Researcher: The target is the CRISPR system Cms protein Csm2, from Pseudomonadota: MSYSNTNTSSSPVEWTVTLKLDPPLAGDLFSTQAERAARKCRSSKTENKSTQIRRFYDELVLWHEQVKTAPDPKAKFREIEPYLQMLRAKAAYARARKLIDENFRVLVNALLDGIKDPASLENGKLFFEAFLGFRKFLEMNEK

The starting nanobody, numbered sequentially along its chain, is: EVQLVESGGGVVQPGGSLRLSCVASRINFRLRFMAWYRQTPGNQRDWLATILPSGRTGYADSVKGRFTVSRDNAKNTVYLQMNSLRPEDTALYYCRDLVRDYWGQGTLVTVSS

Co-folded model of the target and the binder:
């Protein structure tokens, strides 16, 4: 029997994560927590490629910029929040296409759970930036 | 818009040293993952070193022990100290904001007698 060994890349999700993005922030939010998330969400041959991960970051940046530059950031956040929350559906779709792994889908949901206002949106963007930075550092320094 | 400006390149003899600087503007520099790359004609840019916001570093095997990356957050500057230079280190050297994928224009290092 030819057995395709994909179990290690498709293991059931046991990782849970909660991100507290409203002040006061944990001192290690952009360091230890972001690095741990990066280790959980490393690229494989087919899943979590940088281009796929980057699409989520780019959309988060887009919404952050709209809120940041609005005359009334709180009102703008309320306006765009339903569309920001569509990232949950985009992650589910990418997971179904096996473009991302379950750990990254869980992380996207945890990020969106933590974003409730303009300040937590900015902190979510900063967390994602640290997460991306650690992912690249690990790729360059730990094979 | 973020700008990265490298400086410190020049001509040096084999075995010599140079210190490159990269000044960043319009960013929250303390939070950035910064890196140095180099490029020879006709080739892709090669990663050399990364420095994290914390100051933690990583190096490519080809430069480990000879090159040291450091940062000065008060001056929004990242440095590359290059010692024991070899002719094969001749290249255009770039700094990069790894996450935002911004690059400087580069500074030329020529190692020759």
């Amino acid at each position: 029997m030819s057995y395709s060994n994909t179990n290690t890349s498709s293991s059931p999700v046991e990782w849970t994560v909660t991100l507290k993005l409203d002040p006061p922030l944990a001192g290690d939010l952009f360091s230890t927590q972001a690095e741990r998330a990066a280790r959980k969400c490393r690229s494989s041959k087919t899943e979590n490629k940088s281009t796929q991960i980057r699409r989520f970051y780019d959309e988060l940046v887009l919404w952050h910029e709209q809120v940041k530059t609005a005359p009334d950031p709180k009102a703008k956040f309320r306006e765009i929040e339903p569309y920001l929350q569509m990232l949950r559906a985009k992650a589910a779709y990418a997971r179904a296409r096996k473009l991302i792994d379950e750990n990254f889908r869980v992380l996207v949901n945890a990020l969106l759970d933590g974003i409730k206002d303009p300040a937590s949106l900015e902190n979510g963007k900063l967390f994602f930036e640290a997460f991306l930075g650690f992912r690249k550092f690990l790729e360059m320094n730990e094979k | 818009e973020v700008q990265l400006v490298e400086s410190g390149g020049g001509v040096v003899q084999p075995g010599g040293s140079l210190r490159l600087s990269c000044v960043a503007s319009r960013i929250n520099f303390r939070l950035r993952f910064m890196a140095w790359y180099r490029q020879t004609p006709g080739n892709q840019r090669d990663w050399l070193a990364t420095i994290l916001p914390s100051g933690r570093t990583g190096y490519a095997d080809s430069v480990k022990g000879r090159f040291t990356v450091s940062r000065d957050n008060a001056k929004n500057t990242v440095y590359l100290q290059m010692n024991s230079l070899r002719p094969e280190d001749t290249a255009l050297y770039y700094c990069r904001d790894l996450v935002r994928d911004y690059w400087g224009q580069g500074t030329l290092v020529t190692v020759s007698s």

Modeller: Every structure and binding effect discussed here is a computational prediction, not a measurement.

Researcher: What do G58→K + D101→E do to the nanobody?

Modeller: The modelled interface improves. In CDR2, G58 only grazes the target, whereas K58 lies against target F137 and M140 and hydrogen-bonds to the backbone of F137, L138 and M140. A helix ends there, and its exposed carbonyls probably suit lysine's positive tip. In CDR3, D101 has no steady partner, but the longer E101 forms salt bridges with target R54 and K136. Binder T50 also gains contact with M140, while binder R56 loses F137. Either swap could account for the gain, and both enter the parent sequence, the best design so far.

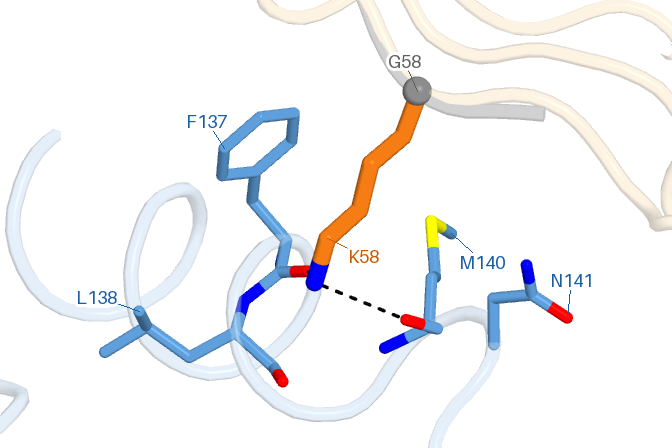
G58→K is shown near target F137, L138, M140 and N141, with the old side chain gray, the new one orange and target residues blue. The close-ups each come from a single predicted structure, whose polar contacts are dashed; some don't hold up in repeat predictions, and the text doesn't count them.

Researcher: What about L31→A + L52→W + L98→Y?

Modeller: That ranks far worse, and the nanobody cannot be placed reliably. In the parent sequence, L31 in CDR1 rests on target L126, L52 in CDR2 on F134 and F137, and L98 in CDR3 on K136 and M140. Alanine shortens one hydrophobic contact and the rings may crowd the others, but the effects cannot be separated. All three leucines stay.

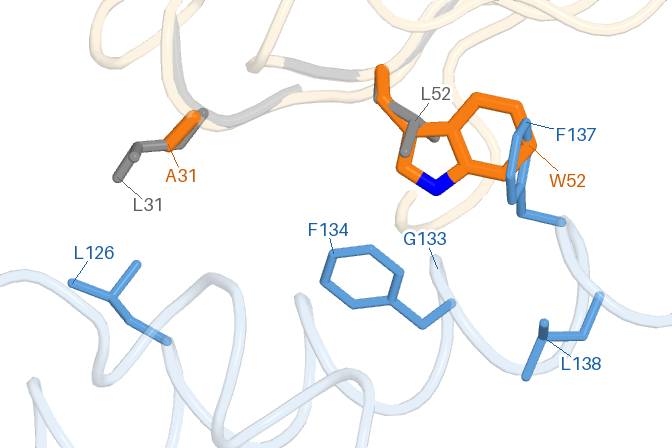
L52→W and L31→A are overlaid on the earlier pose, near target L126, G133, F134 and F137.

Researcher: And F33→Y alone, in CDR1?

Modeller: It is predicted to be very harmful, leaving the binding position uncertain. F33 lies against target A130, G133 and F134, where small helix residues let a ring come close. Tyrosine adds only a hydroxyl, so I infer that this snug, nonpolar spot has no room or partner for it. F33 is retained.

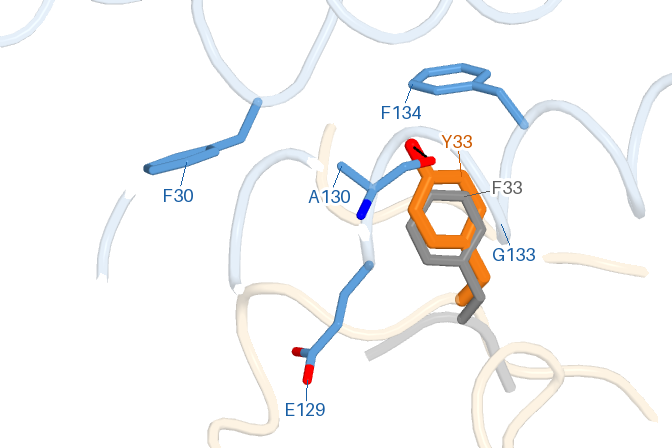
F33→Y is shown with target F30, E129, A130, G133 and F134.

Researcher: How does L31→V + L98→Y + V99→I fare?

Modeller: It is a large predicted loss, again without a dependable structure. The parent's V99, in CDR3, nestles against target E129 and L132, and its backbone hydrogen-bonds to R54. Isoleucine might overfill that space. L98→Y is shared with the earlier triple swap, which makes it a suspect without proving anything. None of these is kept.

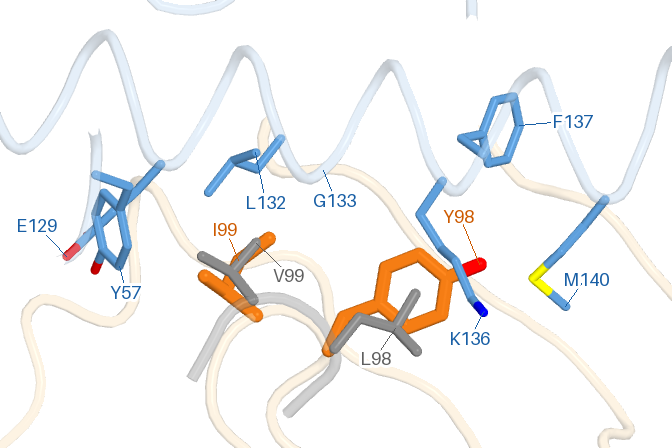
V99→I and L98→Y appear among target Y57, E129, L132, K136 and M140.

Researcher: Suppose CDR3 takes L98→S + E101→D.

Modeller: The modelled interface deteriorates sharply. L98 covers target K136 and M140 and makes a backbone hydrogen bond to K136, while serine just brushes K136. D101 gives up the salt bridges to target R54 and K136, apparently keeping the charge but lacking the reach. Binder T50 loses M140 too. Both swaps remove contacts, so either may contribute, and the parent sequence stands.

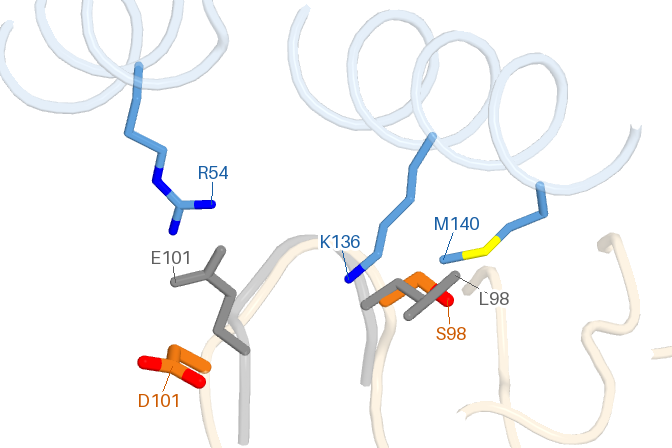
L98→S and E101→D are drawn beside target R54, K136 and M140.

Researcher: What happens with L52→V?

Modeller: It ranks better. Leucine touches target F134 and F137, and valine only F137, but binder R56 regains its contact with F137. Perhaps the smaller side chain lets CDR2 settle around that ring, which would also fit the poor showing of the variant with tryptophan here. V52 is carried forward.

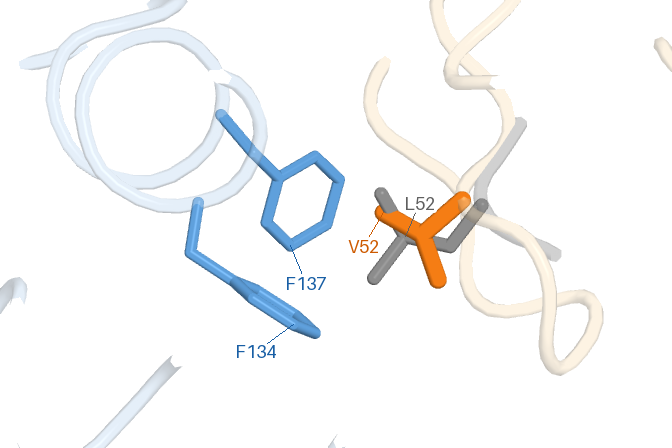
L52→V is shown next to target F134 and F137.

Researcher: Does L31→M change anything?

Modeller: It is predicted to be neutral. Methionine keeps the contact with target L126 and extends to target F30. A flexible hydrophobic chain seems to fit, but the extra contact brings no clear advantage, so the parent sequence keeps L31.

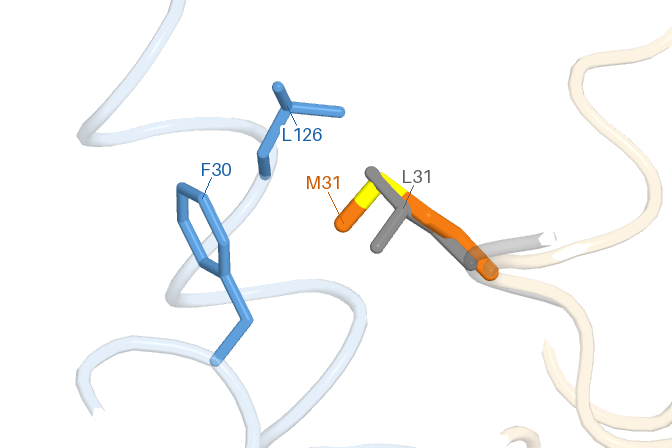
L31→M is shown with target F30 and L126.

Researcher: What does K58→V do?

Modeller: That swap is predicted to be deleterious. Valine still touches target F137 and M140, and adds N141, but it cannot make lysine's hydrogen bonds to the target backbone. Nearby, the binder's framework W47 loses contact with N141, T50 loses F137, and Y59 loses its backbone hydrogen bond to N141. Hydrophobic contact alone appears insufficient at this helix end, and K58 stays.

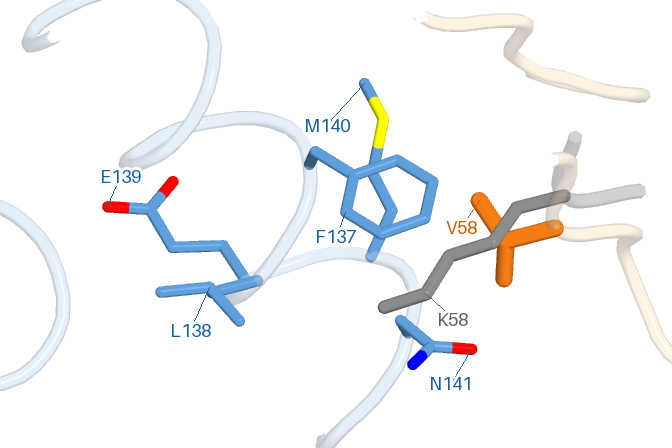
K58→V is drawn against target residues F137 through N141.

Researcher: And F33→M + T57→V?

Modeller: They rank far worse, with no trustworthy placement on the target. Methionine replaces the flat ring that sits on target A130, G133 and F134, while T57 in CDR2 only skims target F137 to begin with. Losing the ring seems the likelier cause, given how sensitive position 33 is to tyrosine, though this step does not isolate it. Neither is adopted.

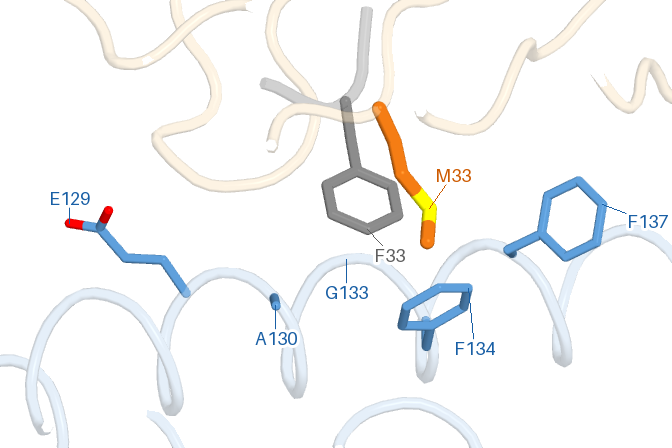
F33→M is shown among target E129, A130, G133, F134 and F137.

Researcher: How about R100→Y in CDR3?

Modeller: It is predicted to be harmless, though no better. R100 forms a salt bridge with target E129 and a hydrogen bond with Y57, but also sits near the like charge of target K125. Tyrosine rests against E129 and hydrogen-bonds to it. The lost attraction may be offset by that contact and by relief from repulsion. The parent sequence is unchanged.

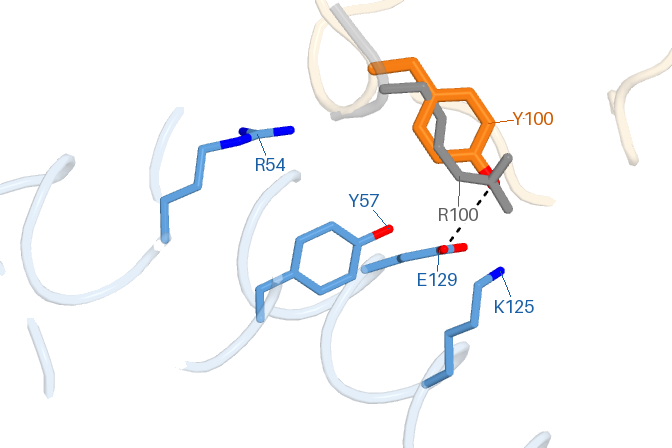
R100→Y is shown with target R54, Y57, K125 and E129.

Researcher: What comes of L31→Q + R56→K + R100→K?

Modeller: A predicted loss. The lysines preserve the arginines' main interactions, K56 with target E35 and F137, and K100 with Y57 and E129. Binder K58 even adds a salt bridge to target E142. Polar Q31, however, makes only glancing contact with target F30 and L126. That weakened hydrophobic contact is a plausible cause, although the lysines cannot be cleared. All three are dropped.

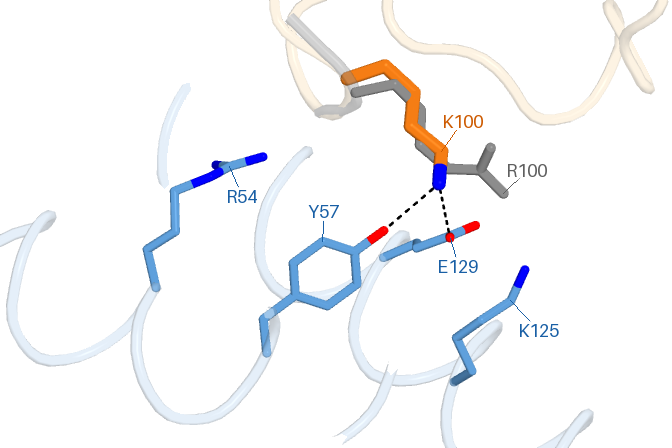
R100→K is drawn near target R54, Y57, K125 and E129.

Researcher: What is the effect of F33→L + V52→Q + E101→S?

Modeller: The design ranks much worse, and its position on the target is unresolved. It gives up the ring at 33, puts a polar amide where V52 meets target F137, and removes the charge that pairs with target R54 and K136. Any of these could matter, and the parent sequence remains as it is.

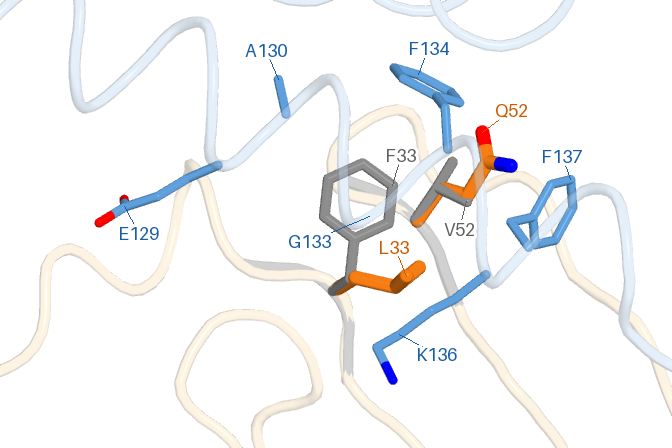
F33→L and V52→Q are overlaid on the earlier pose, near target A130, G133, F134 and F137.

Researcher: And L31→M + R32→S + R100→L?

Modeller: Together they are predicted to be beneficial. M31 again reaches target F30 as well as L126. In CDR1, S32 loses arginine's salt bridge to target E129 and has no steady contact. L100 loses its own bridge to E129 and lightly touches R54, Y57 and E129. The contacts do not readily explain the gain. Since M31 alone is neutral, removing the arginines may help, perhaps by reducing positive charge near target K125 and R54. All three join the parent sequence.

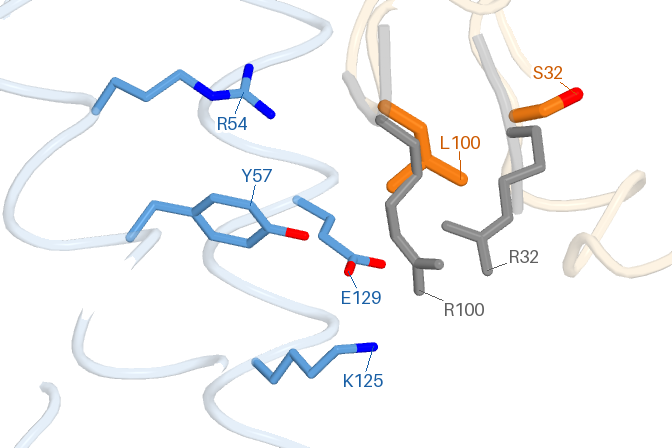
R100→L and R32→S are shown with target R54, Y57, K125 and E129.

Researcher: What about Y59→F + L98→G + L100→F?

Modeller: The modelled interface deteriorates. F59 in CDR2 keeps the backbone hydrogen bond to target N141, and F100 makes fuller contact with target Y57 and E129. But G98 loses target M140 and scarcely meets K136. Binder T50, R56 and E101 also lose packing against M140, F137 and R54, respectively. Removing L98 may loosen the surrounding interface, as in the serine variant, though it is not changed alone. The swaps are discarded.

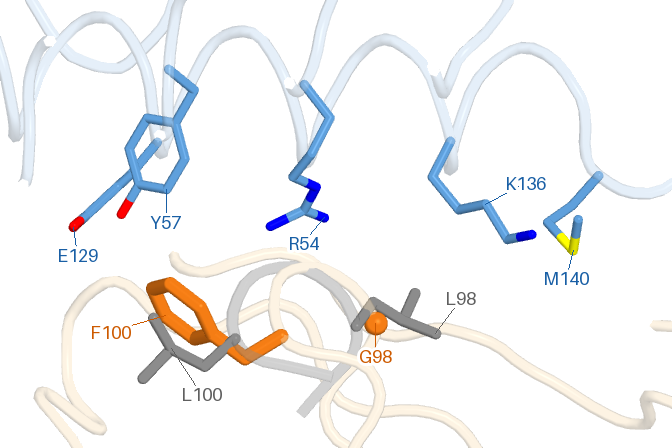
L100→F and L98→G appear beside target R54, Y57, E129, K136 and M140.

Researcher: How does F33→Y + K58→R + L98→D rank?

Modeller: Far worse, with no reliable model of the complex. F33→Y is very harmful by itself and could explain this. Aspartate also removes leucine's hydrophobic cover over target K136 and M140, and arginine alters the tip that bonds to the target backbone, but neither can be judged separately. The parent sequence is kept.

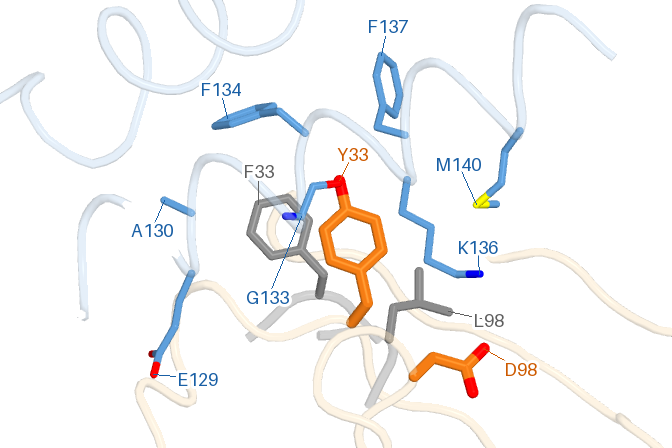
F33→Y and L98→D are shown among target A130, G133, F134, K136, F137 and M140.

Researcher: Which design is best overall?

Modeller: The one carrying L31→M + R32→S + L52→V + G58→K + R100→L + D101→E. It ranks far better than the start, and its interface is predicted with confidence: EVQLVESGGGVVQPGGSLRLSCVASRINFRMSFMAWYRQTPGNQRDWLATIVPSGRTKYADSVKGRFTVSRDNAKNTVYLQMNSLRPEDTALYYCRDLVLEYWGQGTLVTVSS

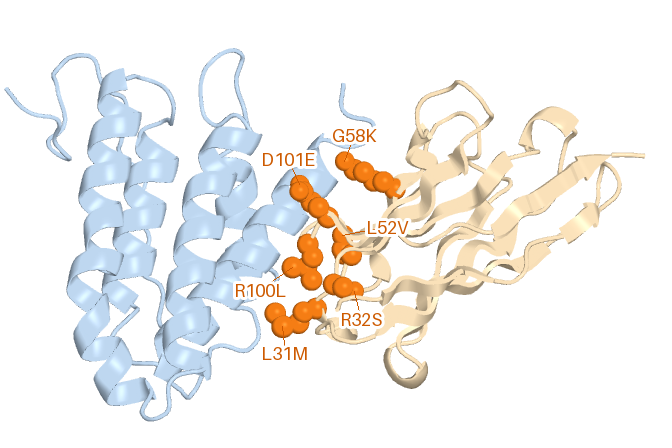
The final complex is shown with the target pale blue, the binder pale orange and the side chains that differ from the start as orange spheres.

Researcher: So what does this target want from a binder?

Modeller: The predictions favor hydrophobic cover along the target helix from L126 to L138, with polar anchors beside it. On the binder, that means phenylalanine at 33 against target A130, G133 and F134, a compact valine at 52 against F137, and leucine or methionine at 31 against L126. L98 over target K136 and M140 and V99 against L132 also look worth keeping, though they change only in combinations. The favored anchors are lysine at 58, for the backbone at the helix end, and glutamate at 101, long enough to reach target R54 and K136.

The predictions disfavor tyrosine at 33 and valine at 58. Less directly, they argue against other replacements for F33 or L98, and against bulky or polar residues at 52. Salt bridges from binder positions 32 and 100 to target E129 appear dispensable, so an added contact or charge pair should not be assumed to improve predicted binding.